# Designing a minibinder against a Hyphomicrobiales TIR domain protein

The target is the CD-NTase-associated protein 12/Pycsar effector protein TIR domain-containing protein from Hyphomicrobiales.

Target sequence: MDLLPSEGCALWCYCLTMQPIHLFYSWQSDRGSKVCRNFIRHALEAAVANLKDSHGLEIFIDSDTSGVPGTPHVSETILGKIRECDVFIGDVTFVGSTSNGKKMPNPNVMIEFGYARGVLTDRKILLLMNTAFGPAQELPFDLAHLRHPTQYSVQEDASDGVRRGQRAKLAETLTTSQC

Starting binder sequence: MSAALEELAKKLPRLAVESYLEDNPDKSSDEISAIDWWELDDIFNDYVEKTFIRSGSASPSTIAFIYYLYEENRDERRAEMRALLEEEKRRRAQ

Co-folded model of the target and the binder:
């Protein structure tokens, strides 16, 4: 006879002492998803699985972001999620340049990141960057006390094998960074 | 309005697989078998990107809703795409 645990059952209370850790993932769709949006998301999912296996952490990724512009609830729903998250993760990969050559990340990601800087401690902010589109040294903002972006390099025309290998490497880096 | 987008979203997984297969006529049965579950998301997103985003043929809110509906039904959409690839895998195993 198998007893399913319930809230208030002493047996399951040990196992559920950890609160879910909430990651807010601010992504962009200006670059190919297989080298940015989905690449990073799949690396995060792998890291989450690794941390559950190794440390018993319950981690929830919220990727309902305004990285595709025009969502009607960006200002309040998204801002609320950022305020309440345990880690803000922002894709600061360059998506374009100004007429004088200054490289720019996605504007909606930059708005969400700017808000995150105002409401979260710096330790809760993790920036990710695909440097195939330009180096972190050219970012248009001062890092100040933020940790440097976690970097990977995957060209848009990279083979499936290269992408699989680089995704696994990013997942390992994310697993050993912070949670 | 939402019902029309839901009907479109139900068709997109099949169209994405068909587009993928059309673009990859030389992939063997073994190469199709090697496609991982998470790579099915890439097949779907590649189709959305070239069909709606790069062409400018859908509004940003429509694209966001398409992605939202995919994520809300991810296991079902992945299973649907896998089943279609399995059919093609058997055909190419000739």
């Amino acid at each position: 006879m198998d007893l399913l645990p319930s809230e208030g059952c002493a047996l399951w209370c040990y196992c559920l002492t950890m609160q879910p850790i909430h990651l807010f993932y601010s992504w962009q769709s200006d670059r190919g998803s297989k080298v940015c949006r989905n690449f990073i998301r799949h690396a995060l999912e792998a890291a989450v699985a690794n941390l559950k296996d190794s440390h018993g952490l319950e981690i929830f990724i919220d990727s309902d972001t305004s990285g595709v512009p025009g969502t009607p609830h960006v200002s309040e729903t998204i801002l609320g999620k950022i305020r309440e998250c345990d880690v803000f993760i922002g894709d600061v990969t360059f998506v374009g340049s100004t007429s004088n050559g200054k490289k720019m990340p996605n504007p909606n990601v930059m708005i969400e990141f700017g808000y995150a800087r105002g409401v979260l401690t710096d330790r809760k902010i993790l920036l990710l960057m695909n440097t195939a589109f330009g180096p972190a040294q050219e970012l248009p903002f001062d890092l100040a006390h933020l940790r440097h972006p976690t970097q990977y390099s995957v060209q848009e025309d990279a083979s499936d094998g290269v992408r699989r290998g680089q995704r696994a490497k990013l997942a390992e880096t994310l697993t050993t960074s912070q949670c | 309005m939402s019902a029309a987008l839901e009907e479109l979203a139900k068709k997109l997984p099949r169209l994405a697989v068909e587009s993928y297969l059309e673009d990859n006529p030389d992939k063997s049965s073994d190469e199709i078998s090697a496609i991982d579950w998470w790579e099915l998301d890439d097949i779907f997103n590649d189709y959305v990107e070239k069909t709606f985003i790069r062409s400018g043929s859908a509004s940003p809110s429509t694209i966001a809703f398409i992605y939202y509906l995919y994520e809300e039904n991810r296991d079902e959409r992945r299973a649907e795409m896998r089943a279609l690839l399995e059919e093609e895998k058997r055909r190419r195993a000739q």

Every structure and binding outcome here is a computed prediction, untested by experiment.

## D46→S + E49→R + I63→Y

Q: What does D46→S + E49→R + I63→Y do to the starting design, our first reference?

A: It is predicted to impair binding. In the reference, binder D46 forms a salt bridge with target K34, binder E49 hydrogen-bonds to the backbone of target S33, and binder I63 rests on target V68. The new design cannot be placed reliably, so its contacts are unknown. Removing acids and adding arginine near a target lysine is a plausible cause.

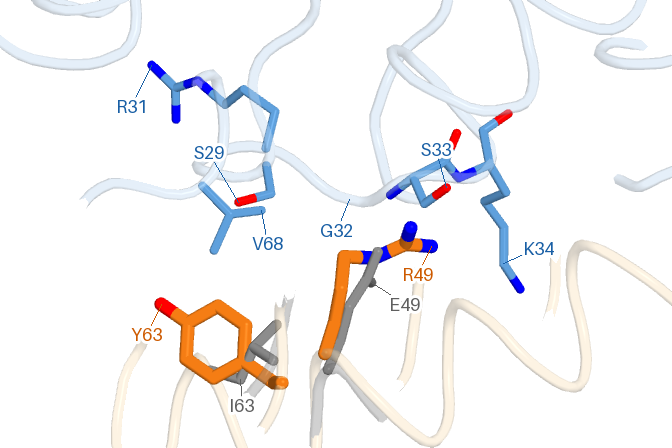
E49→R and I63→Y overlaid on the reference pose near target S33, K34 and V68, with old side chains gray, new ones orange and target residues blue. The close-ups each come from a single predicted structure, whose polar contacts are dashed; some don't hold up in repeat predictions, and the text doesn't count them.

## D41→E + S61→G + R74→E

Q: How does D41→E + S61→G + R74→E fare?

A: The set is predicted to be harmful, and its position on the target is uncertain. Binder D41, in helix 3, hydrogen-bonds to target N38 and H42, a fit that longer glutamate may disturb. Binder R74 lies near the like-charged target R41 but pairs with target E45, so reversing its charge could trade one repulsion for another. Binder S61 has no steady contact.

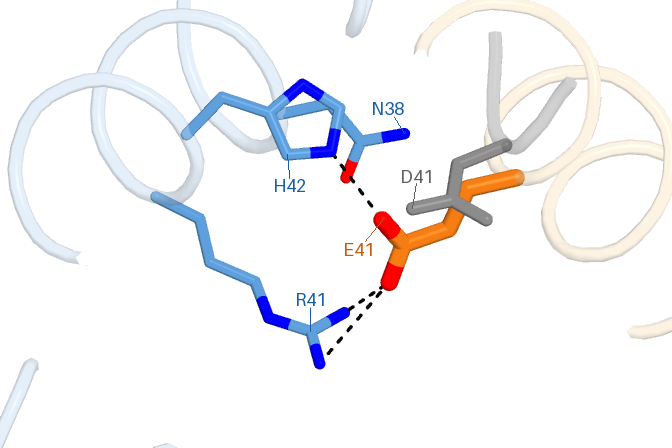
D41→E beside target N38, R41 and H42.

## D41→M + A64→I

Q: What happens with the hydrophobic pair D41→M + A64→I?

A: Binding is predicted to be impaired, and no dependable pose emerges. Methionine cannot reproduce the side-chain hydrogen bonding of binder D41 at target H42. Binder A64, in helix 4, sits against target V68, where branched isoleucine needs more room. Either replacement could be responsible.

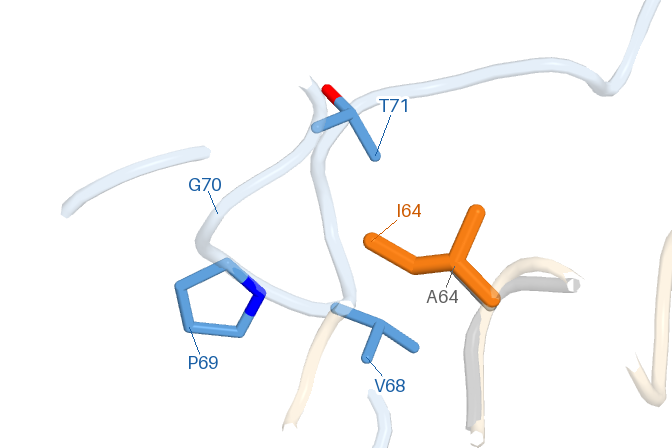
A64→I overlaid on the reference pose near target V68, P69, G70 and T71.

## E39→T + D42→S + N45→H

Q: What comes of E39→T + D42→S + N45→H, all in helix 3?

A: Together they are predicted to impair binding. In the reference, binder E39 pairs with target R164, binder D42 lies against target K34, and binder D42 and N45 hydrogen-bond to target N38. The design finds no convincing placement, perhaps because it strips negative charge from a face that meets basic residues.

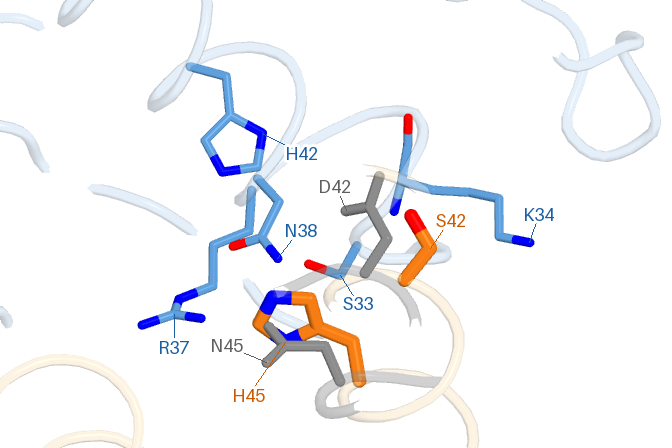
N45→H and D42→S overlaid on the reference pose near target S33, K34, R37 and N38.

## N45→S + E86→L

Q: How does N45→S + E86→L compare with the reference?

A: It is predicted to improve binding greatly, and becomes the new reference. Binder N45 presses against target S33 and hydrogen-bonds to it and to target N38. Serine keeps only the bond to N38, and its smaller size may let helix 3 settle more comfortably. Binder position 86 has no steady target contact before or after, though leucine could favor the helix there. The contacts alone do not explain the gain, and neither replacement is tested separately.

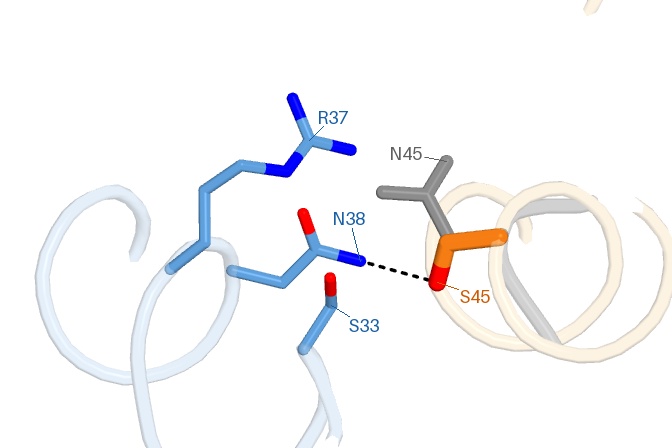
N45→S beside target S33, R37 and N38.

## A34→R + E49→I

Q: What is the effect of A34→R + E49→I?

A: This pair is predicted to be very harmful. Binder E49 hydrogen-bonds to target S33, including its backbone, whereas isoleucine only grazes that loop. Binder A34 brushes target R164, and arginine there finds no steady partner. Binder Y67 gains contact with target W27, but the lost polar hold on the loop may matter more.

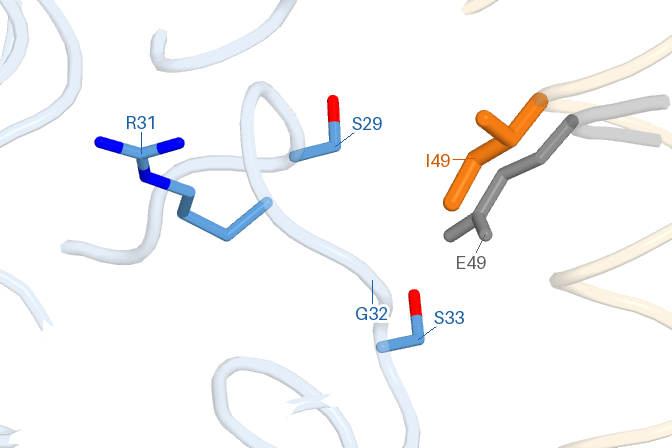
E49→I beside target S29, R31, G32 and S33.

## S19→K + S33→E + R78→G

Q: Does the binder's S19→K + S33→E + R78→G change the prediction?

A: Yes, it is predicted to impair binding. Binder positions 19 and 33 have no steady target contact in either form. Glycine removes the light touch of binder R78 on target H42 and E45, and binder W38 loses its packing against target R164. Glycine may loosen helix 4, but these small contact changes leave the cause open.

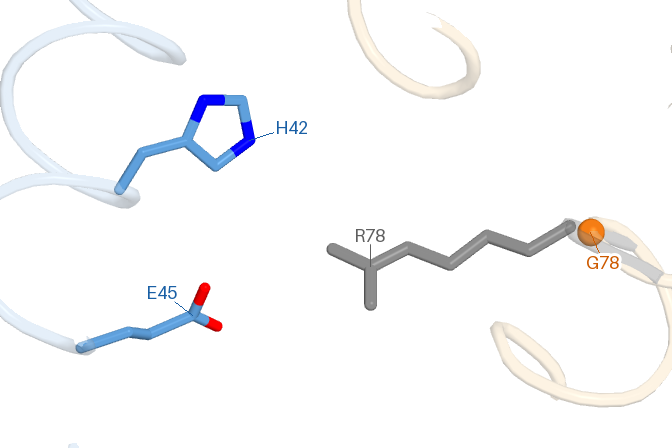
R78→G near target H42 and E45.

## L8→E + W38→H + R77→L

Q: Where does L8→E + W38→H + R77→L leave the design?

A: The combination is predicted to be harmless, with binding about the same, and the reference stays. Binder W38 lies against target H42, R164 and R167. Histidine gives up R164 and a backbone hydrogen bond to H42, but keeps the remaining packing and hydrogen-bonds to R167, apparently an even trade. Binder positions 8 and 77 make no steady target contact.

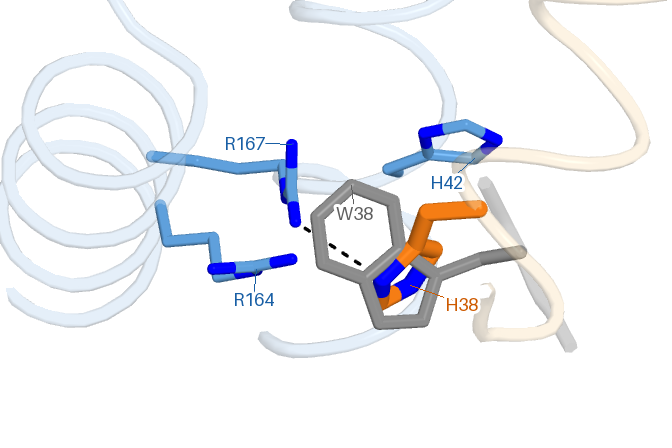
W38→H beside target H42, R164 and R167.

## K27→S + A64→I

Q: What does K27→S + A64→I bring?

A: The replacements are predicted to be harmful. Binder K27 reaches from a loop to form a salt bridge with target D160, and serine loses it. Isoleucine at binder position 64 only skims target S66 and V68, adding little over alanine. Binder Y67 picks up target W27, but that evidently does not compensate.

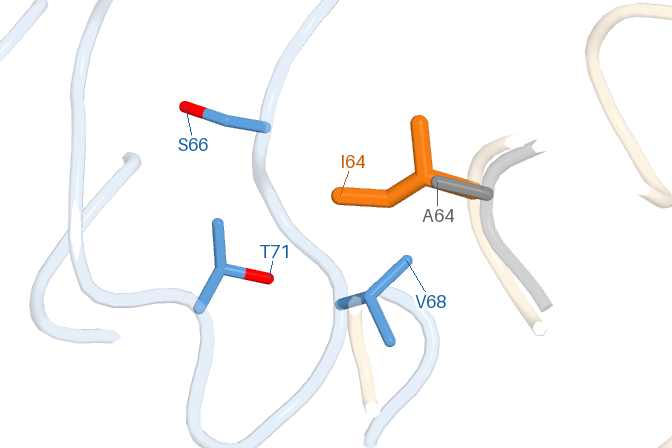
A64→I beside target S66, V68 and T71.

## A34→H + D42→N + E71→V

Q: How does the binder respond to A34→H + D42→N + E71→V?

A: Its binding is predicted to be severely impaired, with no trustworthy pose. Binder E71, in helix 4, forms salt bridges with target R37 and R41, which valine cannot do. Asparagine keeps the shape of binder D42 but removes its charge beside target K34. These lost acids are likelier causes than the change at peripheral binder A34.

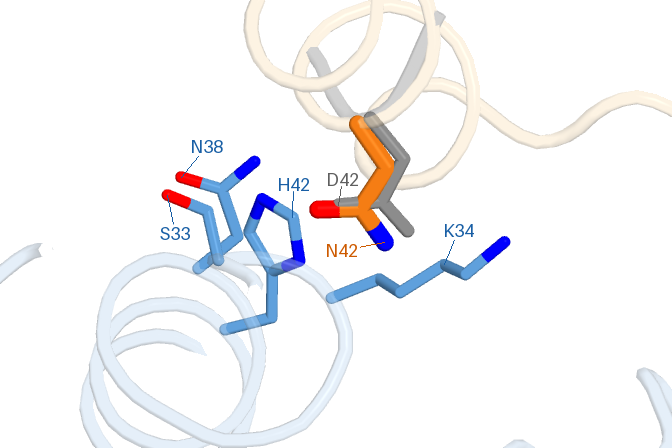
D42→N overlaid on the reference pose near target S33, K34, N38 and H42.

## D23→E + W38→Y + E39→I

Q: What follows from D23→E + W38→Y + E39→I?

A: The design is predicted to impair binding sharply, and its placement is unresolved. Binder D23 has no steady target contact. Tyrosine changes the ring that meets target H42 and R167, while isoleucine cannot maintain binder E39's salt bridge with target R164. A hydrophobic side chain probably suits that charged partner poorly.

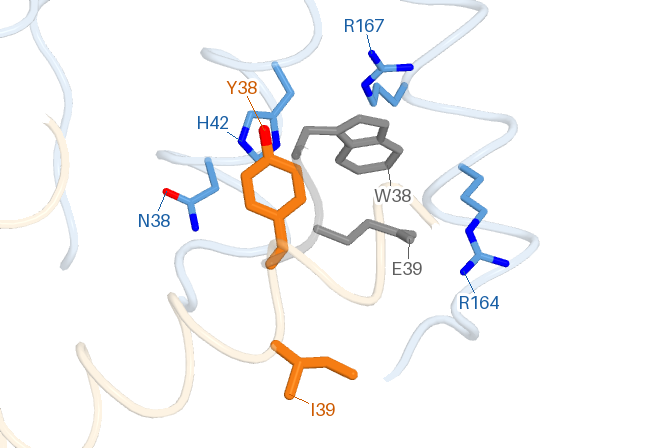
W38→Y and E39→I overlaid on the reference pose near target N38, H42, R164 and R167.

## D42→E + D46→Y + Y67→R

Q: How does D42→E + D46→Y + Y67→R turn out?

A: It is predicted to be highly harmful, leaving no reliable complex to inspect. Binder D42 and D46 both meet target K34, and the replacements lengthen one and neutralize the other. Binder Y67 lies against target R37, where another arginine would be expected to meet repulsion.

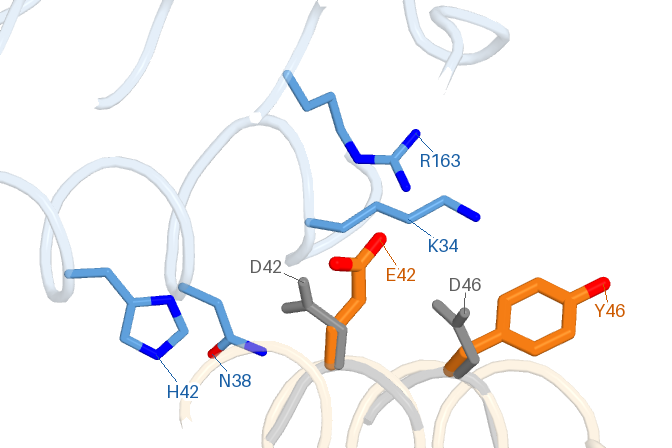
D42→E and D46→Y overlaid on the reference pose near target K34, N38, H42 and R163.

## E49→Q + E71→F

Q: What happens under E49→Q + E71→F?

A: Binding is predicted to be strongly impaired. Glutamine at binder position 49 leaves target S33 and hydrogen-bonds to the backbone of target S29 and R31. Phenylalanine at binder position 71 still touches target R37 and R41, but without salt bridges. Binder I53, Y67 and Y68 gain packing, while binder P60 loses target G70. Extra packing seems a poor substitute for the acids.

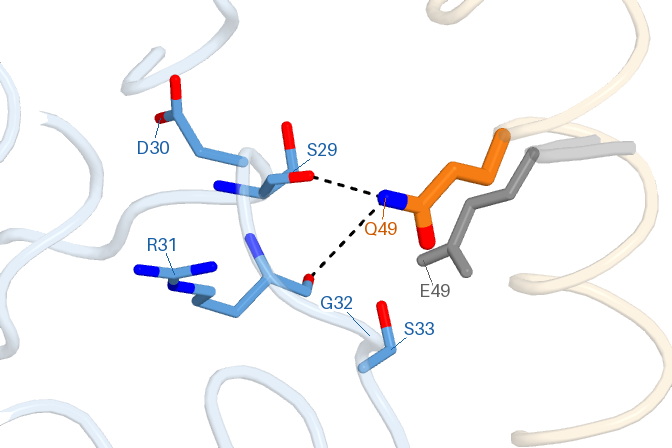
E49→Q beside the target loop from S29 to S33.

## W38→H + E39→Q + Y68→R

Q: What does W38→H + E39→Q + Y68→R do?

A: It is predicted to improve binding substantially, and takes over as the reference. Binder H38 again packs against target H42 and R167 and hydrogen-bonds to R167. Binder Q39 trades the salt bridge with target R164 for hydrogen bonds to R164 and target D160, as an amide can both donate and accept. Binder Y68 has no steady partner, but arginine there forms a salt bridge with target D64.

Nearby, binder I53 gains packing on target V68 and P69, and binder P60 exchanges contact with target G70 for a backbone hydrogen bond to target S66. Since W38→H appears earlier in a neutral design, the other replacements may drive the gain, though none is isolated.

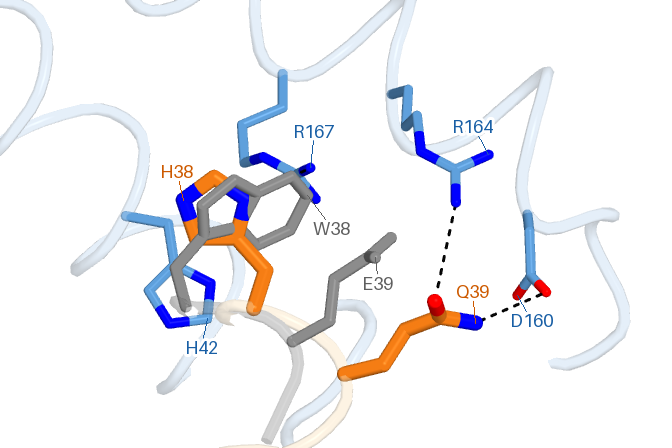
W38→H and E39→Q beside target H42, D160, R164 and R167.

## H38→Y + S45→D + P60→A

Q: How does H38→Y + S45→D + P60→A measure up?

A: This set is predicted to be very harmful. Binder Y38 keeps the packing but loses the hydrogen bond to target R167. Binder A60 shifts to target G70 and T71, giving up proline's contacts with target S66, V68 and H73. Binder D45 gains a salt bridge with target R37 and presses on target S33, as asparagine does at the start.

Binder R78 also pairs with target E45, but binder E49 loses a hydrogen bond to target S33 and binder I53 leaves target V68. The new salt bridges apparently cannot offset a poorer fit against the loops.

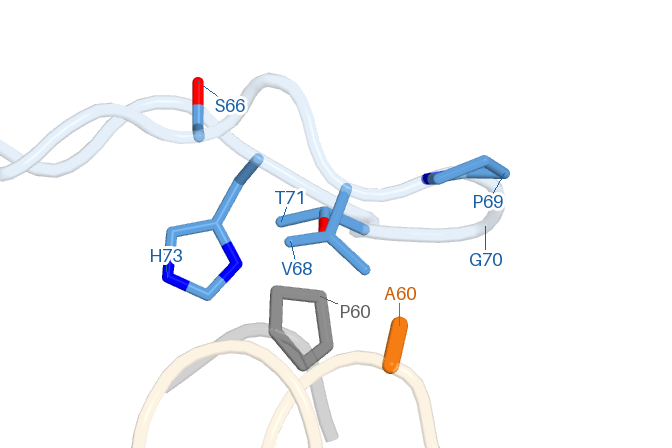
P60→A beside target S66, V68, G70, T71 and H73.

## Y67→R + R74→Y + R78→S

Q: What results from Y67→R + R74→Y + R78→S, all in helix 4?

A: They are predicted to impair binding heavily, and the binder has no clear placement. Binder Y67 rests on target W27 and R37, so arginine again puts like charges together. Tyrosine cannot keep binder R74's salt bridge with target E45. Binder R78 only brushes target H42, making it a less obvious cause.

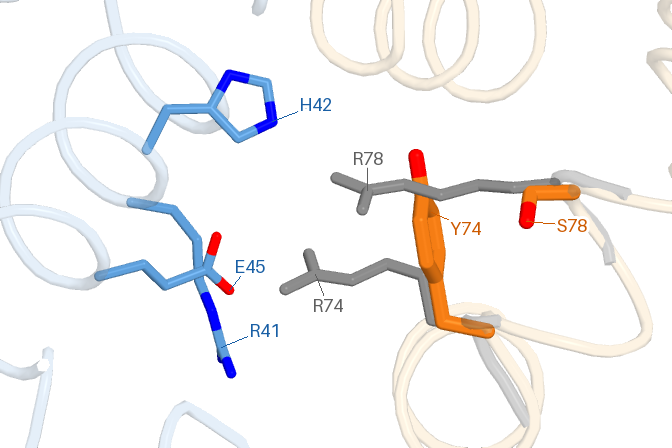
R74→Y and R78→S overlaid on the reference pose near target R41, H42 and E45.

## Y67→E + E71→M

Q: What is the outcome of Y67→E + E71→M?

A: The pair is predicted to be strongly harmful. Binder E67 forms a salt bridge with target R37 but gives up the ring's packing against it and target W27. Binder M71 merely rests on target R41, losing glutamate's salt bridges and its hydrogen bond to target S63. Binder S45 gains a bond to target R37, yet binder E49 and P60 lose their hydrogen bonds to the loops. An acid at 67 does not appear to replace the original arrangement.

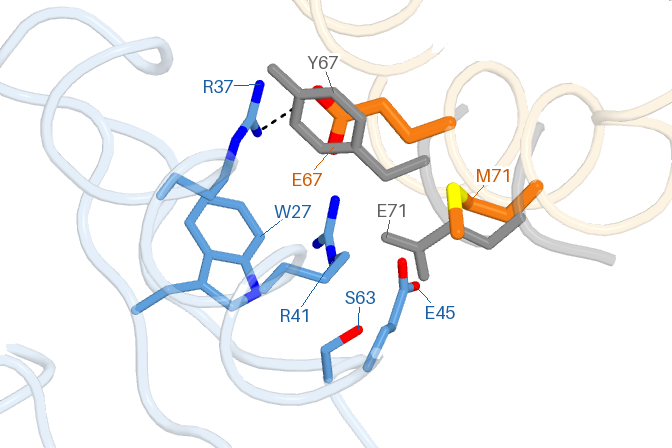
E71→M and Y67→E beside target W27, R37, R41, E45 and S63.

## The best design and what the target favors

The best design carries N45→S + E86→L and W38→H + E39→Q + Y68→R. It is predicted to bind far better than the start, with a confidently modelled interface.

Final binder sequence: MSAALEELAKKLPRLAVESYLEDNPDKSSDEISAIDWHQLDDIFSDYVEKTFIRSGSASPSTIAFIYRLYEENRDERRAEMRALLLEEKRRRAQ

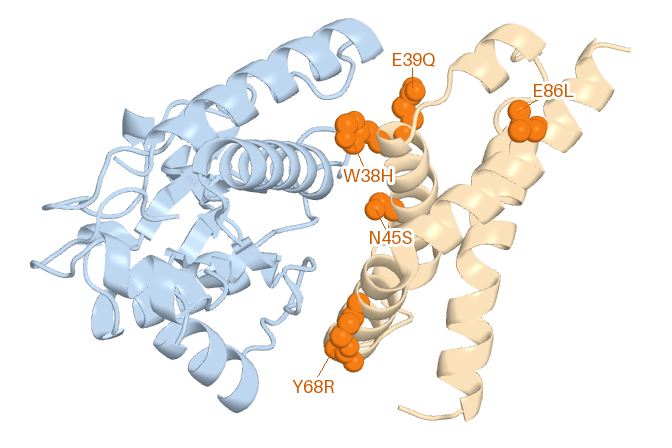
The whole final complex, with the target pale blue, the binder pale orange and side chains that differ from the start as orange spheres.

Because replacements come in groups, the preferences at single positions are inferences. On helix 3, the predictions favor aspartates at binder positions 41, 42 and 46, facing target K34, N38 and H42. They also favor a small serine at 45 and glutamate at 49 to hold target S33. Toward target D160, R164 and R167, histidine at binder position 38 and glutamine at 39 suit the polar surface.

On helix 4, they favor glutamate at binder position 71 against target R37 and R41, and tyrosine at 67 against target W27 and R37. Binder arginines at 68 and 74 meet target D64 and E45. Binder I53, P60 and I63 supply nonpolar packing around target V68.

The predictions argue against removing the acids at binder positions 41, 42, 46, 49 and 71, placing a charge at 67, or using tyrosine at 38 or isoleucine at 64. They give no reason to add a salt bridge at the cost of the fit against the target's loops.